A minibinder against the E2 component of acetoin dehydrogenase

The target was the dihydrolipoamide acetyltransferase component (E2) of the acetoin dehydrogenase complex from Bacillota, or possibly one domain of it: MATEIIMPTLGLTMTEGTVDTWLKGEGDQVEKGEAVCTISSEKLSHDVEAPAEGTLIKILVPTGEVAPCKDAIGLIGEPGEEVSSKTEKKTQPKKLQKNHQTKNLNL

The starting binder had 83 residues: SNKYARKFSAREAEQYGDLVREILSYYRKGKSLEDIMRENFSRSLQKDILAMLYYMLDNGLVYSDEERDDIYELIRVLERILN

Co-folded model of the target and the binder:
């Protein structure tokens, strides 16, 4: 089960923050307490530390993008652990066949 | 010195000083310092706020006796929270 990296709050009126840079990439091993990214508000920047050891398996909020405070910005899990993606990578043809190819395929 | 001591660049000292003064402004309006710290700031940031409070005292960055007293109260709260 994946562990979420959360956008912290840096000020009393702060509702969202910017991910300034990721210090780790998808696939990188992280230790508990290791800085994984730097985030900022209008007034302050701060490093976000990994809440657990594991692999950074997904970046949910890329460098330069904004996330609400307390929302997940990344996922830590086991090496090779998959997370949802917009393109199904292996079993989609079988599921589409069972569903009689519904018209929800995006074009 | 305490285990949370650190150095601050001039830019960091300005940014954290502004944060401390924002915190103290809510305290003066009747908010609990413990509630402010627990509800708004991660443990990592609580440590940096505590470090900034000591930095302000050590470097004479305190504007009044009232502010100094409020800083001491916030130190007391943070040291209890961070134990």
């Amino acid at each position: 089960m994946a562990t979420e990296i959360i956008m912290p709050t840096l000020g009393l009126t702060m509702t969202e923050g910017t991910v300034d840079t990721w210090l780790k990439g998808e696939g990188d091993q992280v230790e508990k307490g290791e800085a994984v990214c730097t985030i900022s508000s209008e007034k302050l920047s701060h490093d976000v530390e990994a809440p657990a050891e594991g692999t950074l398996i997904k970046i949910l909020v890329p460098t330069g993008e904004v996330a609400p405070c307390k929302d997940a910005i990344g996922l830590i899990g086991e090496p090779g652990e998959e997370v949802s993606s917009k393109t199904e990578k292996k079993t989609q043809p079988k599921k589409l066949q069972k569903n009689h190819q519904t018209k929800n395929l995006n074009l | 010195s305490n285990k949370y001591a650190r150095k601050f660049s001039a830019r960091e000292a300005e940014q954290y000083g502004d944060l401390v003064r924002e915190i103290l402004s809510y305290y003066r309006k009747g908010k609990s310092l413990e509630d402010i710290m627990r509800e708004n700031f991660s443990r990592s940031l609580q440590k940096d706020i505590l470090a900034m409070l000591y930095y302000m005292l050590d470097n004479g960055l305190v504007y009044s006796d009232e502010e100094r007293d409020d800083i001491y109260e916030l130190i007391r709260v943070l040291e209890r929270i961070l134990n």

The site comprised a target loop running from P8 to L12 and a neighbouring stretch, largely strand, from K43 to E49. At the outset, binder residues E22, Y26, I36, N40 and F41 gathered around the nonpolar side chain of target L12. Binder Q15 and Y16 lay against target L44, while binder Y16, S44 and L45 met target H46, whose ring offers both a packing surface and hydrogen bonding.

Each variant was made from the best design so far, called the reference, and compared with it. All structures and changes in binding described here came from computation, and none was measured.

1. The binder edit F41D came out behind in the prediction. From a binder loop, F41 had rested against target G11 and L12, whereas the aspartate variant could not be placed reliably. A short, charged side chain was probably a poor substitute for an aromatic ring on this nonpolar surface.

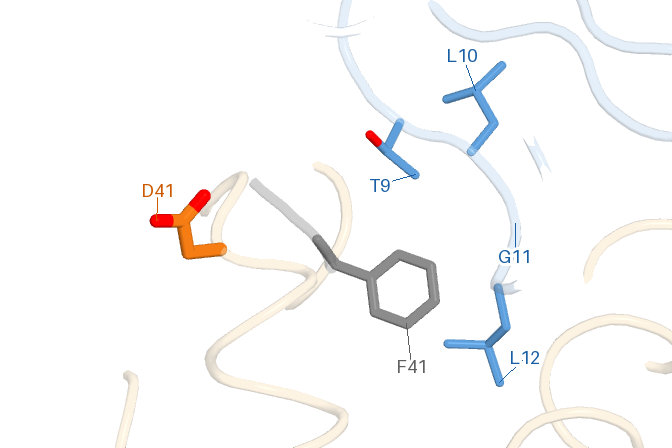
F41D near target T9, L10, G11 and L12, with the variant overlaid on the earlier pose, the old side chain gray, the new one orange and target residues blue. Only one of the repeated predictions is pictured each time, with dashes for its possible hydrogen bonds; the description keeps to bonds found in a majority of the models.

2. With L24I, predicted binding stayed about the same, and the reference was retained. Neither leucine nor isoleucine at this position in helix 1 made lasting contact with the target, so the exchange of similar side chains presumably left the interface alone.

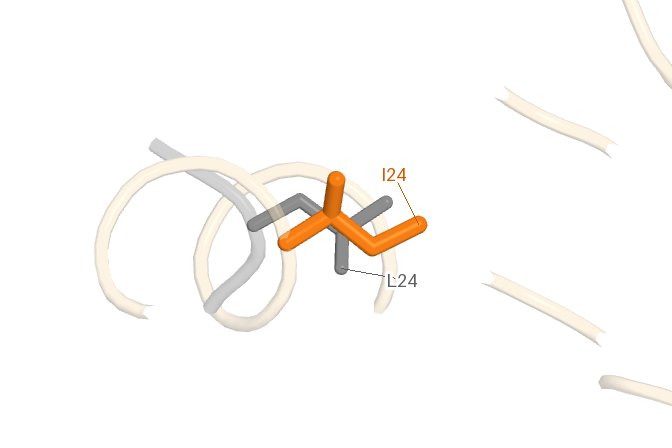
L24I, with no target residue near enough to be drawn.

3. E22K made the design less likely to bind, by the model. The glutamate in helix 1 had lain against target L12, and with lysine the pose became uncertain. Reversing the charge may have disturbed the local electrostatics, but contact with an uncharged leucine did not itself explain the loss.

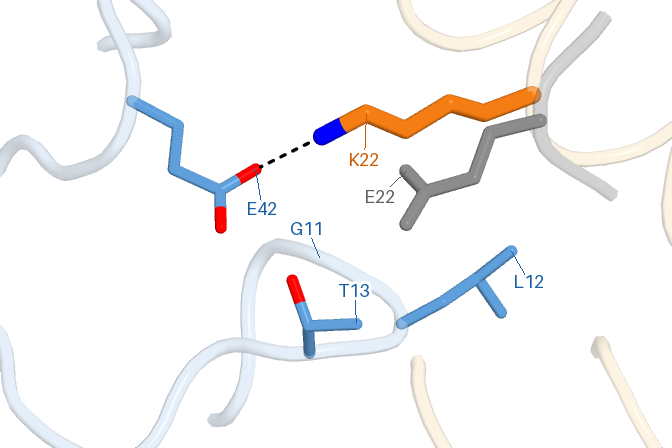
E22K with target G11, L12, T13 and E42.

4. The D48N variant finished about level in the prediction and was not kept. D48, in helix 3, had only grazed target H46, which suggested that its charge contributed little. That reading remained tentative, because the asparagine variant gave no dependable pose.

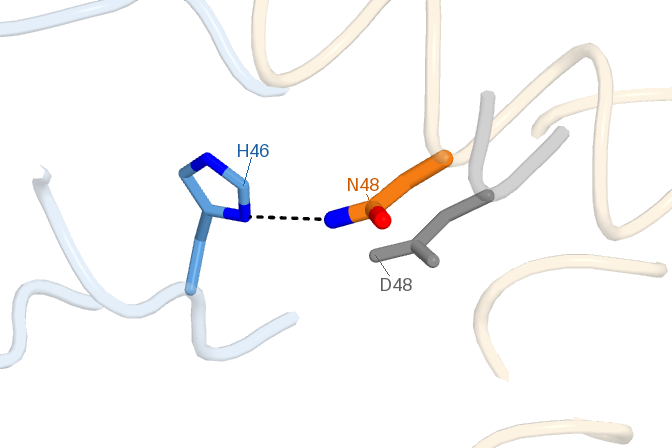
D48N beside target H46.

5. Together, S42D and M52A left the modelled likelihood of binding essentially unchanged. Loop residue S42 had lacked a steady partner, and aspartate there only brushed target P8 and H46. Position 52, in helix 3, made no persistent contact as either methionine or alanine. Neither edit was carried forward.

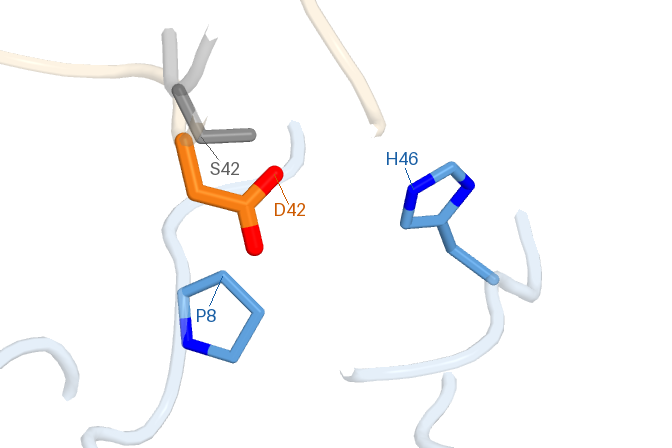
S42D with target P8 and H46.

6. N40I came out ahead in the prediction, and this variant became the reference. The asparagine in helix 2 had touched target L12; isoleucine held that contact and also reached target T9. A branched hydrocarbon probably suited the leucine and the threonine methyl group better than an amide, which is costly to bury without hydrogen-bonding partners.

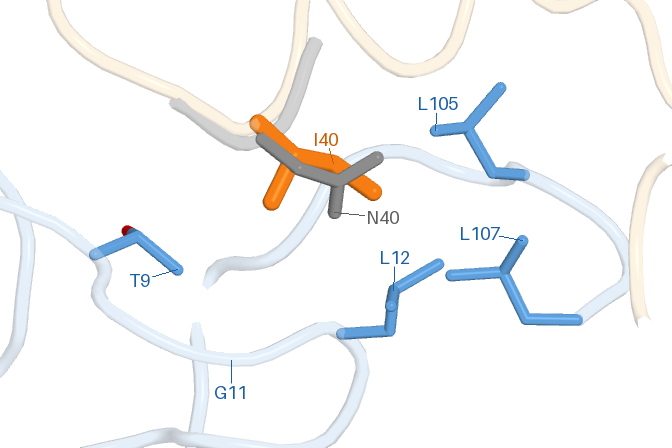
N40I with target T9, G11, L12, L105 and L107, the old binder overlaid on the new pose.

7. The variant carrying Q15H and L45V was more likely to bind, by the model, and both edits were kept. In helix 1, histidine preserved the glutamine's packing against target L44 and added a hydrogen bond to the backbone of target L10. In helix 3, the shorter valine stayed on target H46 but gave up L10. Elsewhere, binder L19 gained contact with target G11, while binder Y16 lost its hydrogen bond to target H46, and binder I36 and F41 ceased to pack against target L12 and L10, respectively. The new backbone bond may have helped to outweigh these losses, but neither edit was tested alone.

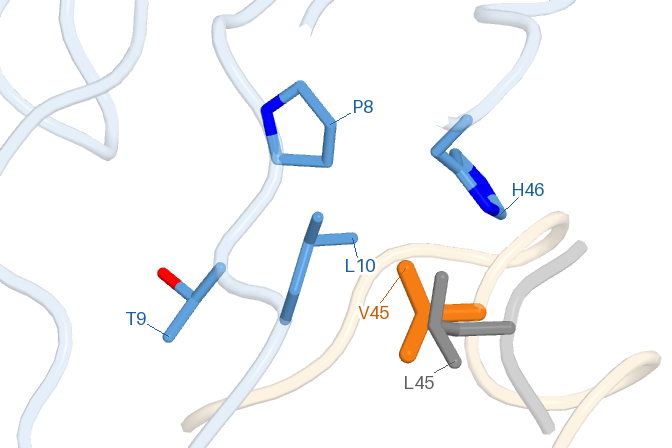
L45V with target P8, T9, L10 and H46.

8. Y26W combined with F41L fell far behind in the prediction. In the reference, Y26 of helix 1 had leaned on target L12 and L107, and binder F41 had covered target T9, G11 and L12. No trustworthy arrangement emerged for the variant. Leucine may have covered the loop less well than the flat ring, or the bulkier tryptophan may have crowded it; the two effects could not be separated.

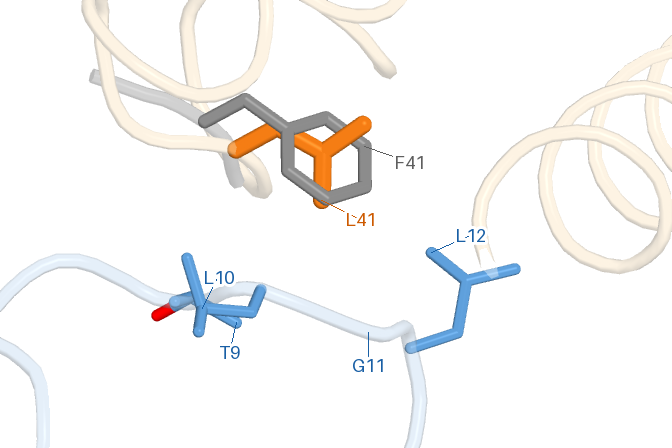
F41L with target T9, L10, G11 and L12, the variant superimposed on the earlier pose.

9. By the model, I40N was less likely to bind. Isoleucine had contacted target T9, L12 and L105, of which asparagine retained only L12. Binder H15 picked up packing against target L10, apparently too little to compensate. This reversal of the edit in variant 6 supported a preference for a nonpolar side chain here, and I40 stayed.

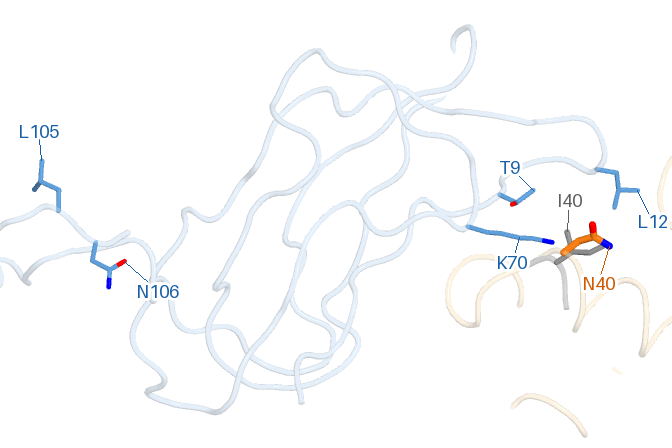
I40N with target T9, L12, K70, L105 and N106.

10. R11Q made no appreciable difference to the prediction and was not adopted. From helix 1, arginine and glutamine alike lay along target K43 and formed a hydrogen bond to its backbone. A long side chain with a hydrogen-bond donor seemed sufficient, with or without a positive charge.

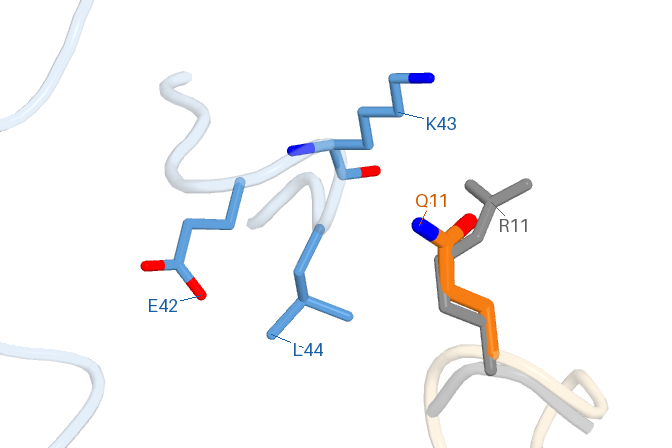
R11Q with target E42, K43 and L44.

11. The prediction placed I36V behind the reference. The isoleucine in helix 2 had made only glancing contact with target L105, and valine made a similarly faint one with target L12. These contacts did not account for the result. The missing carbon may have mattered within the binder, in supporting the residues that faced the target.

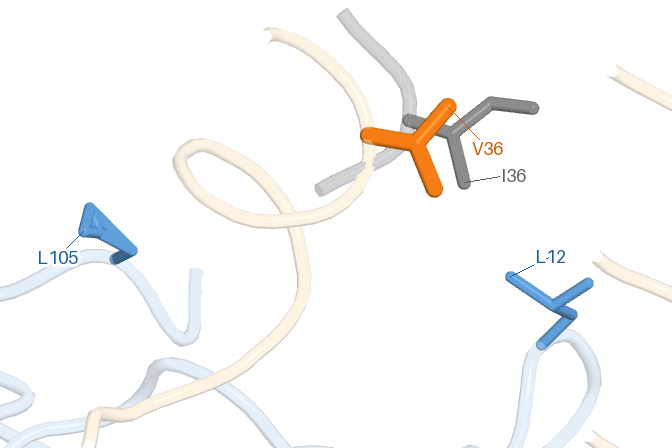
I36V with target L12 and L105.

12. With Y26I and V45Y, the design was much less likely to bind, by the model. Binder Y26 had rested on target L12 and L107, and binder V45 on target H46, but the variant's position on the target was unresolved. Tyrosine may have been too large for a space that had accepted leucine and valine, although this pair alone could not exclude a cost from losing the ring at position 26.

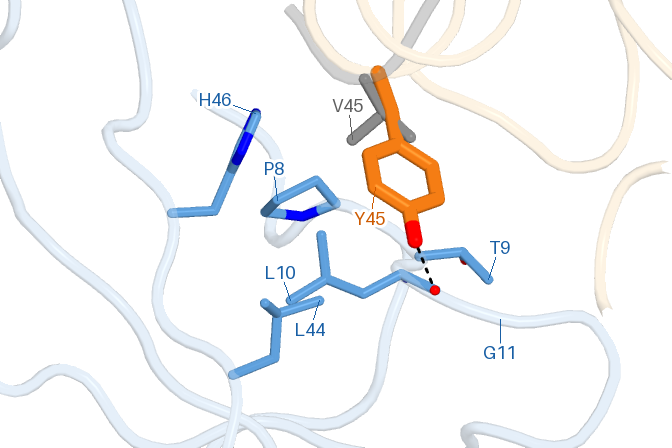
V45Y with target P8, T9, L10, G11, L44 and H46.

13. S42T moved the design ahead in the prediction and was carried forward. Serine in the binder loop had scarcely reached target P8, whereas threonine settled against it, although binder F41 lost its contact with target G11. The added methyl group probably gave the proline ring a nonpolar partner that neither serine nor the aspartate of variant 5 had supplied.

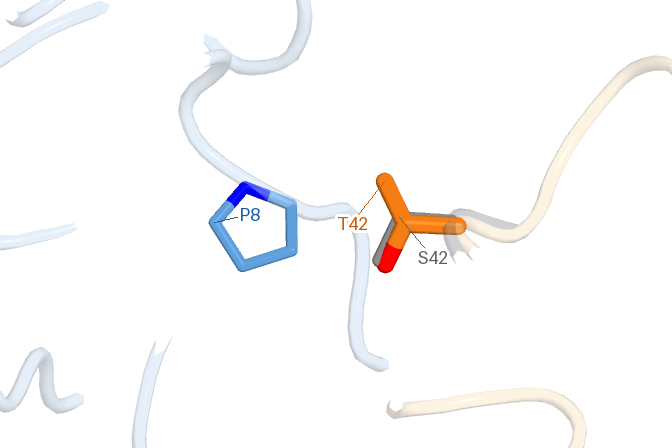
S42T beside target P8.

14. The pair L19K and V45T came out far behind in the prediction. L19, in helix 1, had sat against target G11 and L12, and binder V45 against target H46. Once both were replaced, the complex could not be modelled with confidence. Each edit put a polar group where hydrocarbon had met the target, so the cost of stripping away water was a plausible cause, at either position or both.

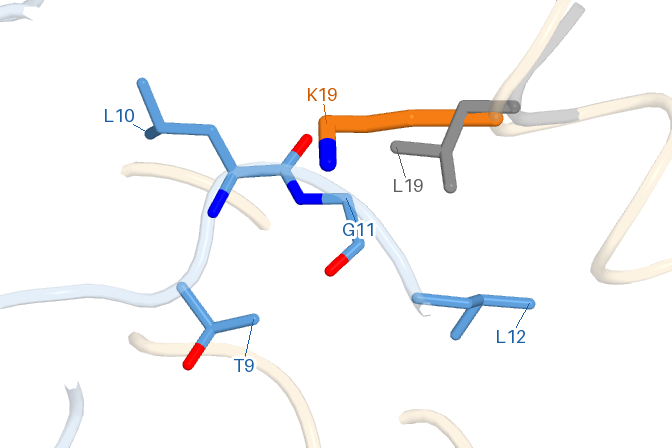
L19K with target T9, L10, G11 and L12, the variant overlaid on the earlier pose.

15. Y26I together with D48T was more likely to bind, by the model, and became the reference. Binder Y26 had packed against target L12, which isoleucine only skimmed. Binder D48 had by then formed a hydrogen bond to target H46, which threonine reduced to a light touch. The thinner contacts did not explain the gain, and neither edit could be credited alone. Since Y26I was tolerated here, however, V45Y became the likelier cause of the loss in variant 12.

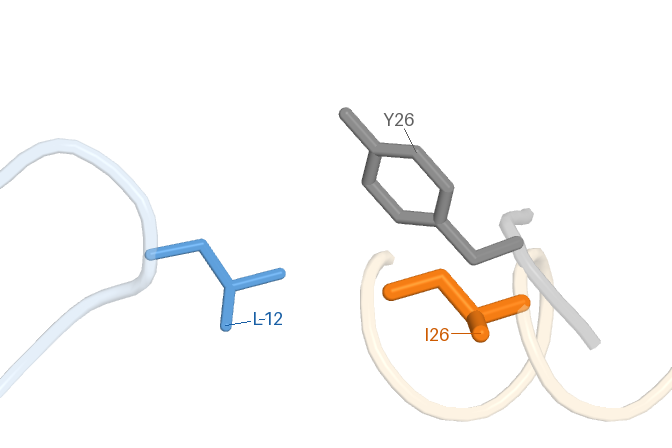
Y26I beside target L12.

16. E12N and E39D put the variant far behind in the prediction. Binder position 12, in helix 1, remained in marginal contact with target L44. In helix 2, E39 had just reached target K70, and D39 formed a hydrogen bond to it through the backbone. Nothing in these contacts explained so large a loss. Asparagine and aspartate both favor helices less than glutamate does, so the binder's own structure may have suffered.

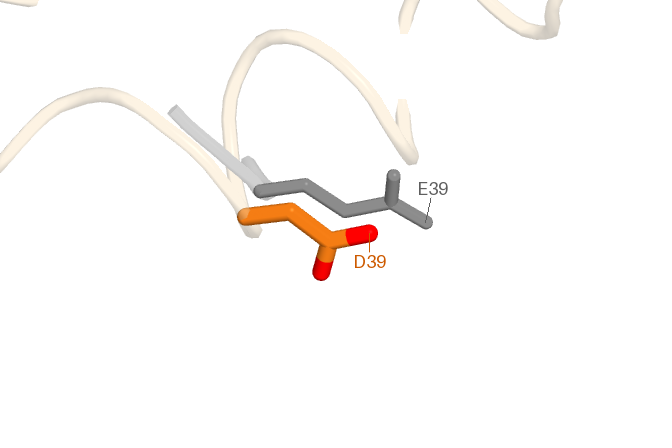
E39D, with no target residue within drawing range.

17. L53S with D58E came out about even in the prediction, and the reference stood. Both positions lay in helix 3, and neither engaged the target consistently before or after the edits, which probably accounted for their tolerance.

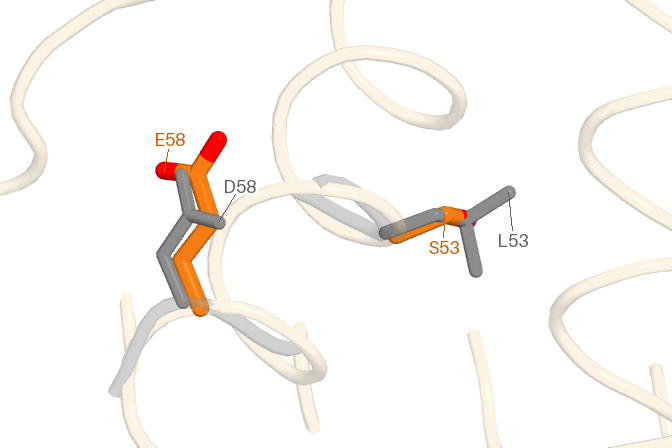
L53S and D58E, with the old binder overlaid on the new pose and no target residue near enough to be drawn.

The best design carried Q15H, Y26I, N40I, S42T, L45V and D48T. It came out far ahead of the starting binder in the prediction, and its interface was modelled with confidence.

Its sequence was: SNKYARKFSAREAEHYGDLVREILSIYRKGKSLEDIMREIFTRSVQKTILAMLYYMLDNGLVYSDEERDDIYELIRVLERILN

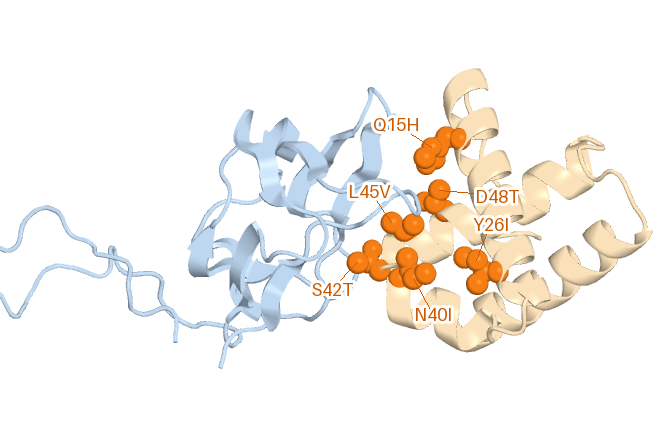
The whole final complex, with the target pale blue, the binder pale orange and the side chains that differ from the start shown as orange spheres.

The predictions favored a binder that covered the target's P8 to L12 loop with nonpolar surface. The clearest evidence came from single edits to the binder: isoleucine was preferred to asparagine at 40, phenylalanine to aspartate at 41, and threonine to serine at 42. In the final complex these residues met target L12, T9 and P8 between them, while binder L19 covered target G11 and L12.

Along the target's K43 to E49 stretch, the favored design mixed packing with polar contacts. Binder R11 lay on target K43, where glutamine had served about as well. The rings of binder H15 and Y16 rested on target L44, with H15 also hydrogen-bonded to the backbone of target L10. The compact, nonpolar binder V45 and a hydrogen bond from binder S44 held target H46, and binder K47 formed a salt bridge with target E49. Binder positions 16, 44 and 47 were never edited, so their roles rested on the modelled structure alone.

The predictions disfavored the polar replacements tried at binder positions 40 and 41, lysine at 22 and the shorter valine at 36. The largest losses came from paired edits and gave less specific warnings: against tryptophan at 26 with leucine at 41, probably against a bulky ring at 45, against polar residues at 19 and 45 together, and against shortening both helical glutamates at 12 and 39.